An exposed tryptophan on a loop is the landmark of this site: a broad, greasy ring that a binder can cover, with charged residues spread around it. It belongs to a DUF3630 family protein from Hymenobacter, and the sequence shown may be only one domain of it. The binder was an antibody Fv, with a heavy and a light variable domain. Structures and binding outcomes alike were computed, each outcome resting on a score for a predicted interface, and nothing was measured.

Target sequence: MQIDFIEPWAAVGGEQASIEEELRRELSSDNALYGINLRALGRRVDCDDVLFETLSENVNFRLALVHLTWSGMAELRLWPSTKLFANTEEFVTQMLMDAQGYNS

Starting binder: VH: QVHLQQSGAELLRPGTSVKMSCKASGYTFTNFPIGWTKQRPGHGLEWIGDINPFLGFVNYNEKFKGKATLTADKSSSTAYMQFSSLTSEDSAIYYCARRFRELPHSRDGDYWGQGTSVTVSS VL: DIILTQDELSNPVTSGESVSISCRSSKSLLNWDGYNYLNWFLQRPGQSPQLLIYLASNRASGVSDRFSGSGSGTDFTLEISRVKAEDVGVYYCQQRLYKPVTFGGGTKLEIK

Numbering runs sequentially along each chain and does not follow an antibody scheme. The landmark is the target's W70. In the starting model, heavy-chain L55 and F57 covered it, heavy-chain L103 and light-chain Y35 lay on the target's W79, and light-chain W32 reached across L65, H67, S81, T82 and K83. Each trial below was compared with the template, meaning the running best design.

The first trial combined heavy-chain F54R/H105Y with light-chain Y98R. In CDR-H2, F54 lay against the target's R25. In CDR-H3, H105 only brushed L76, and in CDR-L3, Y98 made slight contact with R44, D46 and C47. With F54R/H105Y and Y98R, the binder was expected to bind more tightly, and all three mutations entered the template. Y105 now covered L76 and W79, and heavy-chain R99 gained a salt bridge with D48. The larger aromatic surface of Y105 may have helped. R54 and R98 sat near the like-charged R25 and R44, so the contacts did not explain what they added.

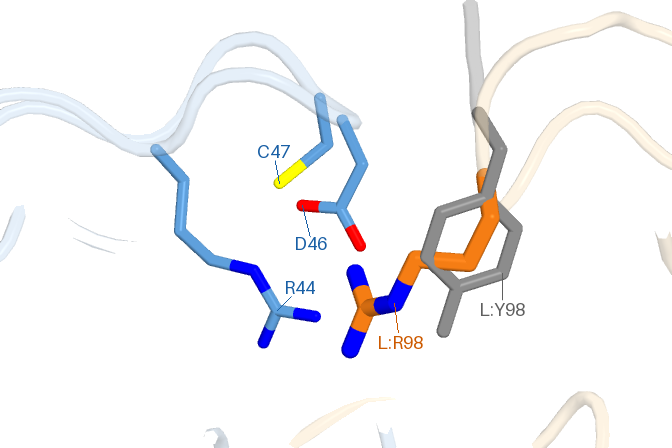
Close-up of light-chain Y98R, with the old side chain gray, the new one orange and the target's R44, D46 and C47 blue. Throughout, dashed lines are the polar contacts of just the one model drawn; a bond that most other predictions lack is treated as absent in the text.

The next trial carried heavy-chain R101I and light-chain Y35R/K99P. R101, in CDR-H3, touched S71 and M73 and formed a salt bridge with E75. Y35, in CDR-L1, lay on W79. K99, in CDR-L3, shared a backbone hydrogen bond with D46, touched D46 and C47, and paired with D48. What R101I and Y35R/K99P produced, where the target was concerned, was much weaker predicted binding, and the template stayed as it was. None of the three new residues could be placed reliably in the model. Replacing an aromatic ring with a charge against W79 was one plausible cost.

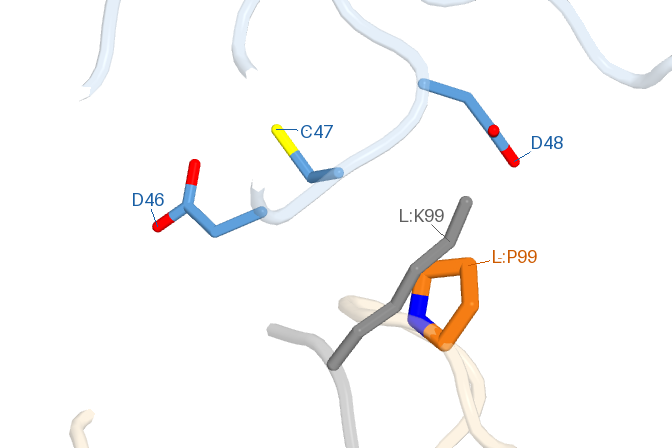
Close-up of light-chain K99P beside the target's D46, C47 and D48.

Another trial tested heavy-chain N52M/R54E with light-chain W32V. N52 grazed W70, and R54 rested against R25 despite their like charges. W32 hydrogen-bonded to D49 and covered D49, L65, H67, S81, T82 and K83. After N52M/R54E and W32V, the binder was predicted to show a large loss in affinity relative to the running best, so the template did not change. M52 did settle on W70, but E54 hardly met R25 and V32 held no lasting contact. Valine was probably too small to replace the wide tryptophan surface.

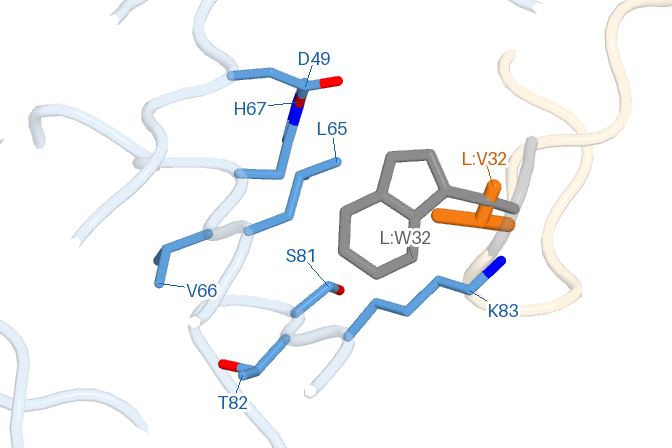
Close-up of light-chain W32V, with the target's D49, L65, V66, H67, S81, T82 and K83.

Heavy-chain N31A/R54K came next, together with light-chain D33S. N31, in CDR-H1, lightly touched S71, G72 and M73. R54 lay on R25, and D33, in CDR-L1, hydrogen-bonded to S81. So here's the deal with the N31A/R54K and D33S variant: it was predicted to bind the target far worse, and none of it was kept. K54 held the same contacts as R54, while S33 only skimmed S81. Nearby, R98 came away from R44, and K99 lost C47 and its salt bridge with D48. The missing hydrogen bond to S81 was a likely part of the cost.

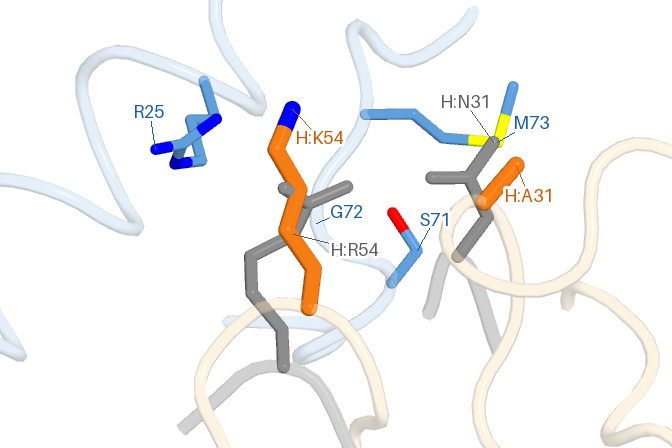
Close-up of heavy-chain R54K and N31A near the target's R25, S71, G72 and M73.

Light-chain N31D/R98K followed. N31 grazed H67, while R98 lay on R44, an arginine of the target. With N31D/R98K, the binder was expected to bind far less tightly, and the template was retained. D31 came close to the like-charged D49, and K98 stayed near R44 without lying on it. K99 also lost C47, although heavy-chain Y105 gained contact with R77. Repulsion between D31 and D49 may have contributed, but this trial could not separate the two mutations.

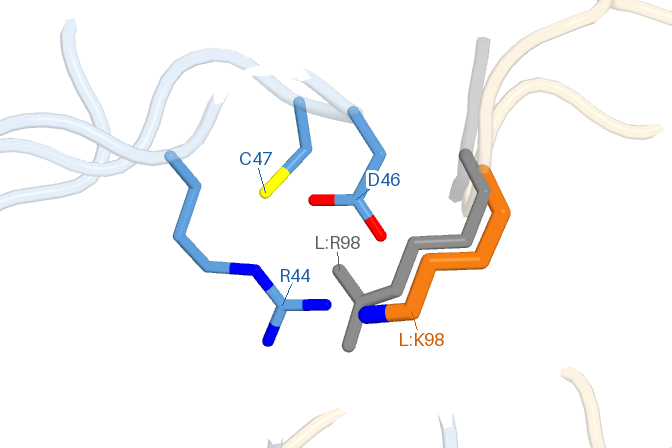
Close-up of light-chain R98K beside the target's R44, D46 and C47.

Three CDR-L1 mutations were then tried together, light-chain D33H/Y35I/Y37Q. D33 hydrogen-bonded to S81, Y35 covered W79, and Y37 touched H67 lightly. What D33H/Y35I/Y37Q produced, where the target was concerned, was much weaker predicted binding, so the template kept its original three residues. H33 still met S81 but without the hydrogen bond, I35 remained on W79, and Q37 found no lasting partner. W32 lost H67, while heavy-chain Y105 gained a hydrogen bond to E75. Losing the polar link to S81 probably mattered, as it may have with D33S.

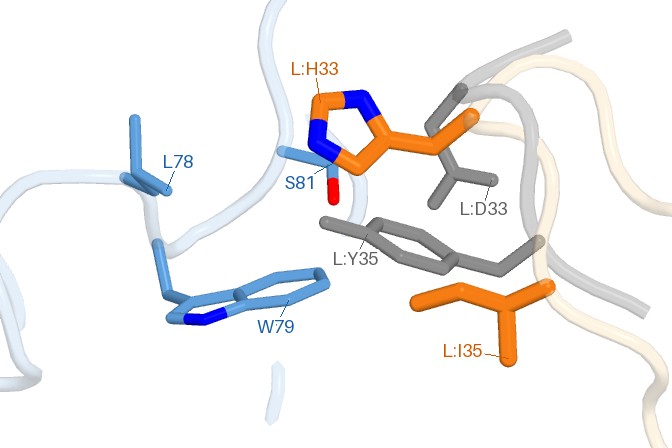
Close-up of light-chain D33H and Y35I, with the target's L78, W79 and S81.

Heavy-chain L103V was tested alone. L103, in CDR-H3, lay against W79. After L103V, the binder was predicted to show a gain in affinity over the running best, and V103 joined the template. V103 kept the contact with W79, while heavy-chain F57 regained W70 and R101 regained E75. The smaller side chain may have let its neighbors settle better.

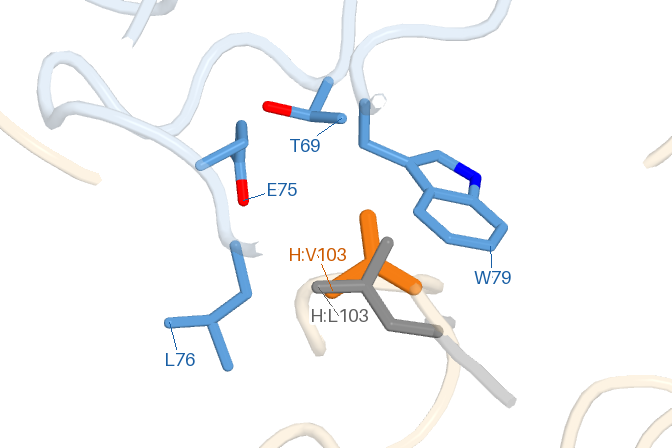
Close-up of heavy-chain L103V near the target's T69, E75, L76 and W79.

The following trial paired heavy-chain N52D with Y105D. N52 made slight contact with W70, and Y105 now did little more than touch R77. So here's the deal with the N52D/Y105D variant: it was predicted to bind the target worse, and the template was left alone. D52 still grazed W70 and D105 grazed L76, but F57 lost W70 and R101 lost E75. Two extra negative charges were a plausible handicap on a surface that already carried E22 and E75.

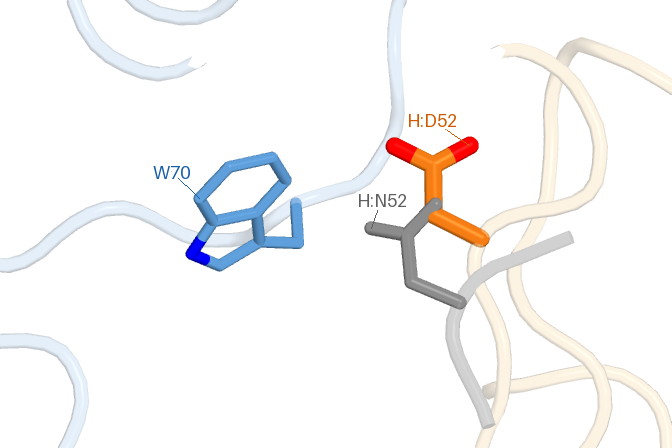
Close-up of heavy-chain N52D beside the target's W70.

Heavy-chain R54F/V103L and light-chain R98Y each restored the residue of the starting design. By now R54 formed a salt bridge with E22, and R98 formed one with D46 while also lying on R44. V103 covered W79. With R54F/V103L and R98Y, the binder was expected to bind far less tightly, and the template held. F54 lay on R25, L103 touched E75 and W79, and Y98 touched D46. Heavy-chain P33 gained S71, but R99 lost its salt bridge with D48 and R101 lost E75. Neutral side chains could not replace the salt bridges to E22 and D46, which likely hurt.

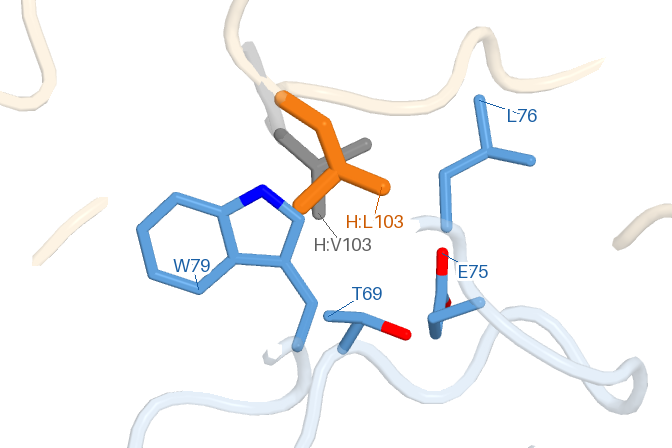
Close-up of heavy-chain V103L near the target's T69, E75, L76 and W79.

Heavy-chain N52D/V103I was combined with light-chain Y37F. N52 grazed W70, V103 lay on W79, and Y37 rested against H67. What N52D/V103I and Y37F produced, where the target was concerned, was much weaker predicted binding, and the template was unchanged. All three new residues kept their predecessors' contacts. W32 lost its contact with D49, and K99 lost C47. These small shifts did not clearly explain so large a drop.

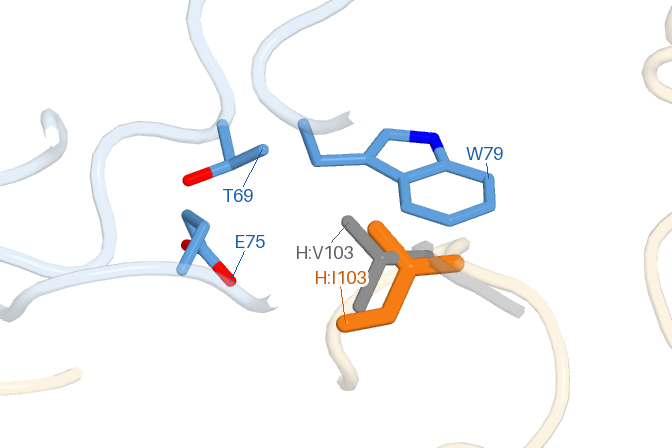
Close-up of heavy-chain V103I near the target's T69, E75 and W79.

Light-chain R98K was also tried by itself. R98 lay on R44 and formed a salt bridge with D46. After R98K alone, the binder was predicted to show a large loss in affinity relative to the running best, so R98 stayed. K98 remained near R44 but lost both the close contact and the salt bridge. Lysine has the same charge as arginine, so the difference probably lay in arginine's larger, flatter charged group.

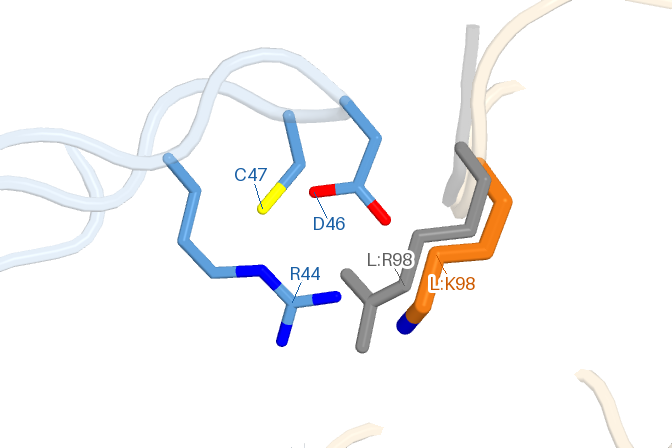
Close-up of light-chain R98K, tested alone, with the target's R44, D46 and C47.

Heavy-chain L55I was then joined to light-chain K99F. L55, in CDR-H2, covered S18 and W70. K99 shared its backbone hydrogen bond with D46, touched D46 and C47, and paired with D48. So here's the deal with the L55I and K99F variant: it was predicted to bind the target better, and both mutations entered the template. I55 kept S18 and W70. F99 kept the backbone bond and its neighbors but gave up the salt bridge, while F57 lost W70 and R101 lost E75. An aromatic ring may simply suit the patch around C47 better than a charge.

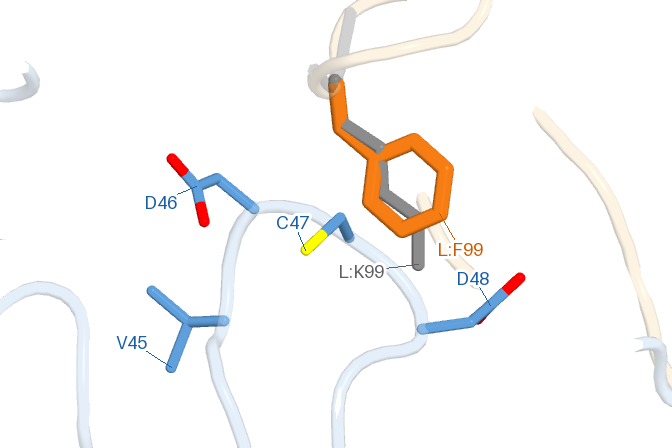
Close-up of light-chain K99F beside the target's V45, D46, C47 and D48.

Heavy-chain Y105Q was a single mutation. Y105 was only grazing R77 in this template. With Y105Q, the binder was expected to bind about as tightly as before, and the template kept Y105. Q105 held no lasting contact with the target, which suggested that the light touch on R77 had been worth little.

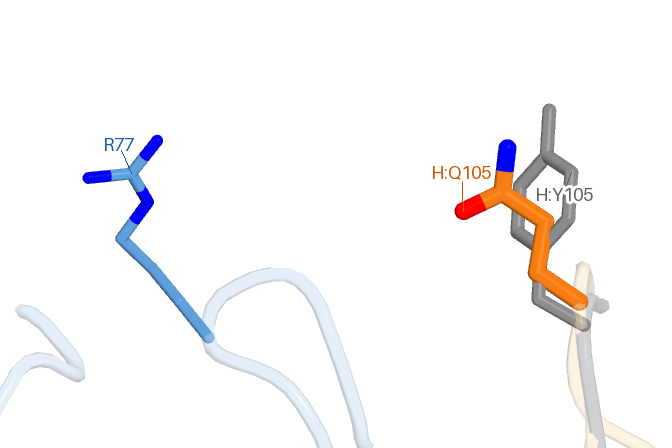
Close-up of heavy-chain Y105Q near the target's R77.

Heavy-chain I55V came with light-chain W32F. I55 covered S18 and W70, while W32 spanned D49 to K83 and hydrogen-bonded to D49. What I55V and W32F produced, where the target was concerned, was roughly unaltered predicted binding, and the template kept I55 and W32. V55 held S18 and W70. F32 lost D49 but still covered L65, H67, S81, T82 and K83, and F57 gained S18 and W70. Phenylalanine probably preserved enough aromatic surface to stand in for tryptophan.

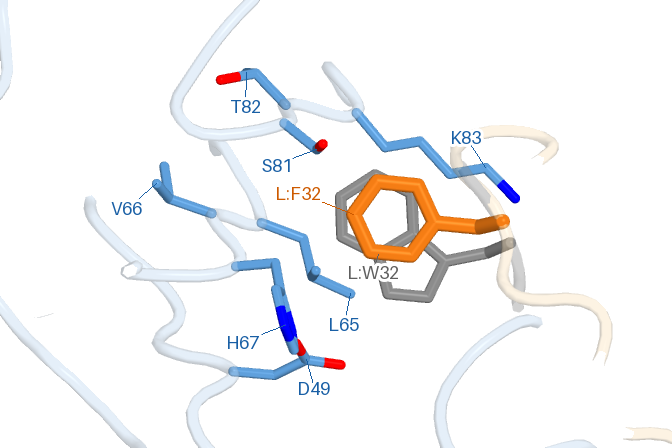
Close-up of light-chain W32F, with the target's D49, L65, V66, H67, S81, T82 and K83.

Heavy-chain I55N was tried with light-chain K27T/Y37L. I55 covered S18 and W70, K27 hydrogen-bonded to the backbone of G101 and S104, and Y37 lay on H67. After I55N and K27T/Y37L, the binder was predicted to show a loss in affinity relative to the running best, and the template stood. N55 hydrogen-bonded to S18 but left W70. T27 had no lasting contact, L37 only skimmed H67, and R54 lost its salt bridge with E22. A polar side chain was probably a poor match for W70.

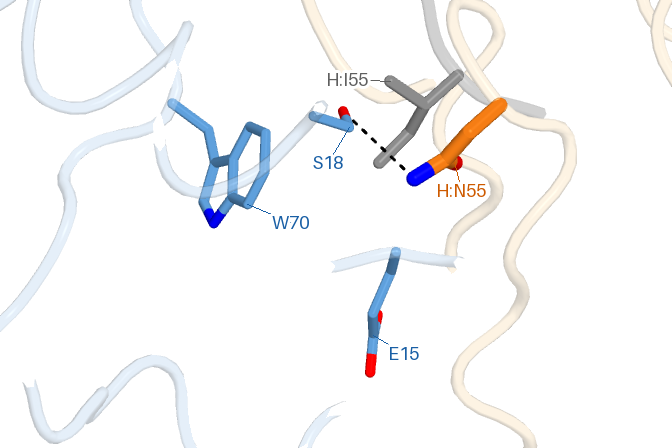
Close-up of heavy-chain I55N beside the target's E15, S18 and W70.

Heavy-chain R101E was combined with light-chain N31H/D33N. R101 touched S71 and M73 and formed a salt bridge with E75. N31 grazed H67, and D33 hydrogen-bonded to S81. So here's the deal with the R101E and N31H/D33N variant: it was predicted to bind the target better, and all three mutations entered the template. H31 hydrogen-bonded to D49 and H67, and N33 kept the bond to S81. E101 kept S71 but sat near the like-charged E75. Heavy-chain Y105 now hydrogen-bonded to E75 and to the backbone of L76, and F57 gained S18, while Y37 lost its packing against H67. The new polar contacts of H31 were a plausible source of the gain; E101's own contacts were not an obvious one.

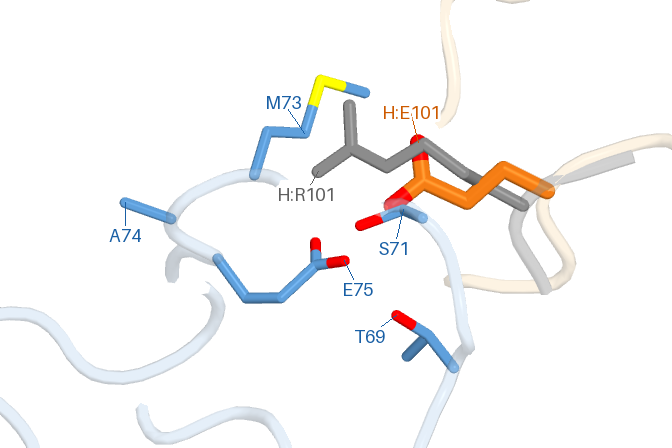
Close-up of heavy-chain R101E near the target's T69, S71, M73, A74 and E75.

Heavy-chain N31H was paired with light-chain F99Y. Heavy-chain N31 brushed W70 and S71, while F99 shared the backbone bond with D46 and lay on D46 and C47. With N31H and F99Y, the binder was expected to bind about as tightly, and neither mutation was carried forward. H31 added only a slight touch on G72. Y99 kept all of F99's contacts and added a hydrogen bond to D48. Keeping the aromatic ring probably kept most of the benefit, and the extra bond brought no predicted gain.

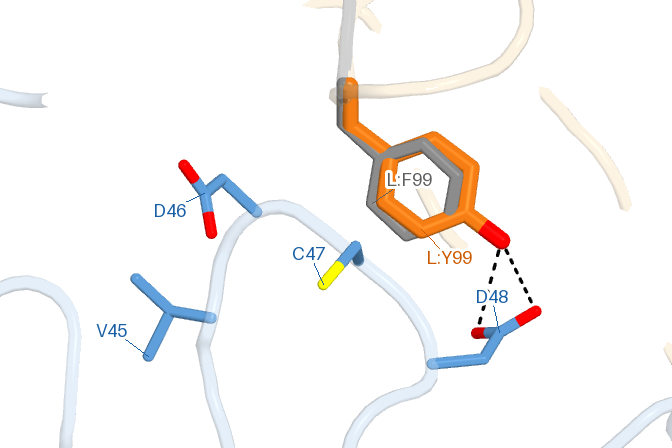
Close-up of light-chain F99Y beside the target's V45, D46, C47 and D48.

Light-chain Y37R/R98D/F99L changed three positions at once. Y37 hydrogen-bonded to H67. R98 lay on R44, D46 and C47 and formed a salt bridge with D46, and F99 covered D46 and C47. What Y37R/R98D/F99L produced, where the target was concerned, was much weaker predicted binding, and the template was kept. R37 preserved the bond to H67. D98 formed a salt bridge with R44 but sat near the like-charged D46, and L99 kept the backbone bond but lost C47. F57 moved from E15 and S18 to R43, and K27 lost its bond to the backbone of S104. Repulsion between D98 and D46 was a likely part of the problem.

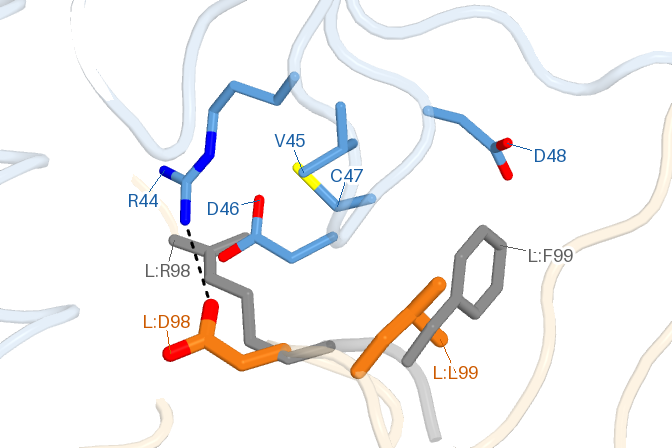
Close-up of light-chain R98D and F99L, with the target's R44, V45, D46, C47 and D48.

The best design overall was the one that took in heavy-chain R101E and light-chain N31H/D33N. It was predicted to bind far better than the starting design. Relative to the start it carried heavy-chain F54R/L55I/R101E/L103V/H105Y and light-chain N31H/D33N/Y98R/K99F.

Final binder: VH: QVHLQQSGAELLRPGTSVKMSCKASGYTFTNFPIGWTKQRPGHGLEWIGDINPRIGFVNYNEKFKGKATLTADKSSSTAYMQFSSLTSEDSAIYYCARRFEEVPYSRDGDYWGQGTSVTVSS VL: DIILTQDELSNPVTSGESVSISCRSSKSLLHWNGYNYLNWFLQRPGQSPQLLIYLASNRASGVSDRFSGSGSGTDFTLEISRVKAEDVGVYYCQQRLRFPVTFGGGTKLEIK

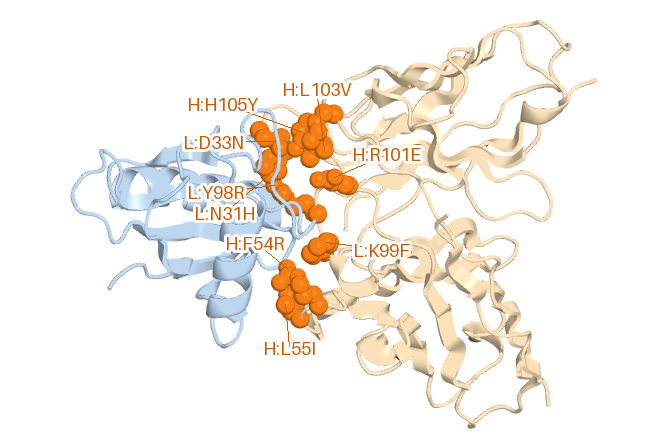
The whole final complex, with the target pale blue, the binder pale orange and the side chains that differ from the start shown as orange spheres.

For this target, the predictions favored a binder that laid greasy and aromatic side chains on the two tryptophans and placed a few exact polar groups around them. The clearest lesson was light-chain position 98. Arginine belonged there, touching R44 and pairing with D46, and even lysine cost a great deal when tested alone. Its neighbor, position 99, seemed to want an aromatic ring over D46 and C47: phenylalanine and tyrosine did well, while proline and leucine appeared only in poor combinations.

Light-chain position 32 favored a large aromatic side chain, tryptophan or phenylalanine, across L65, H67, S81, T82 and K83. Position 33 appeared to need a hydrogen bond to S81, which aspartate and asparagine both gave. At position 31, histidine could reach D49 and H67, whereas an acid risked repulsion from D49. Tyrosines at 35 and 37 were best left alone, though their replacements were never tested singly.

On the heavy chain, valine at 103 against W79 was favored over leucine by a direct test, and isoleucine fared badly in company. Position 55 wanted a branched greasy side chain on W70, not a polar one. Arginine at 54, near E22 and R25, outlasted lysine, glutamate and phenylalanine, but always alongside other mutations. Aspartate at 52 was best avoided, with the same caution. Position 105 looked more forgiving, since glutamine matched tyrosine, although that was before tyrosine gained its bonds to E75 and L76. Glutamate at 101 came in with a better design, but its closeness to E75 leaves its own share uncertain.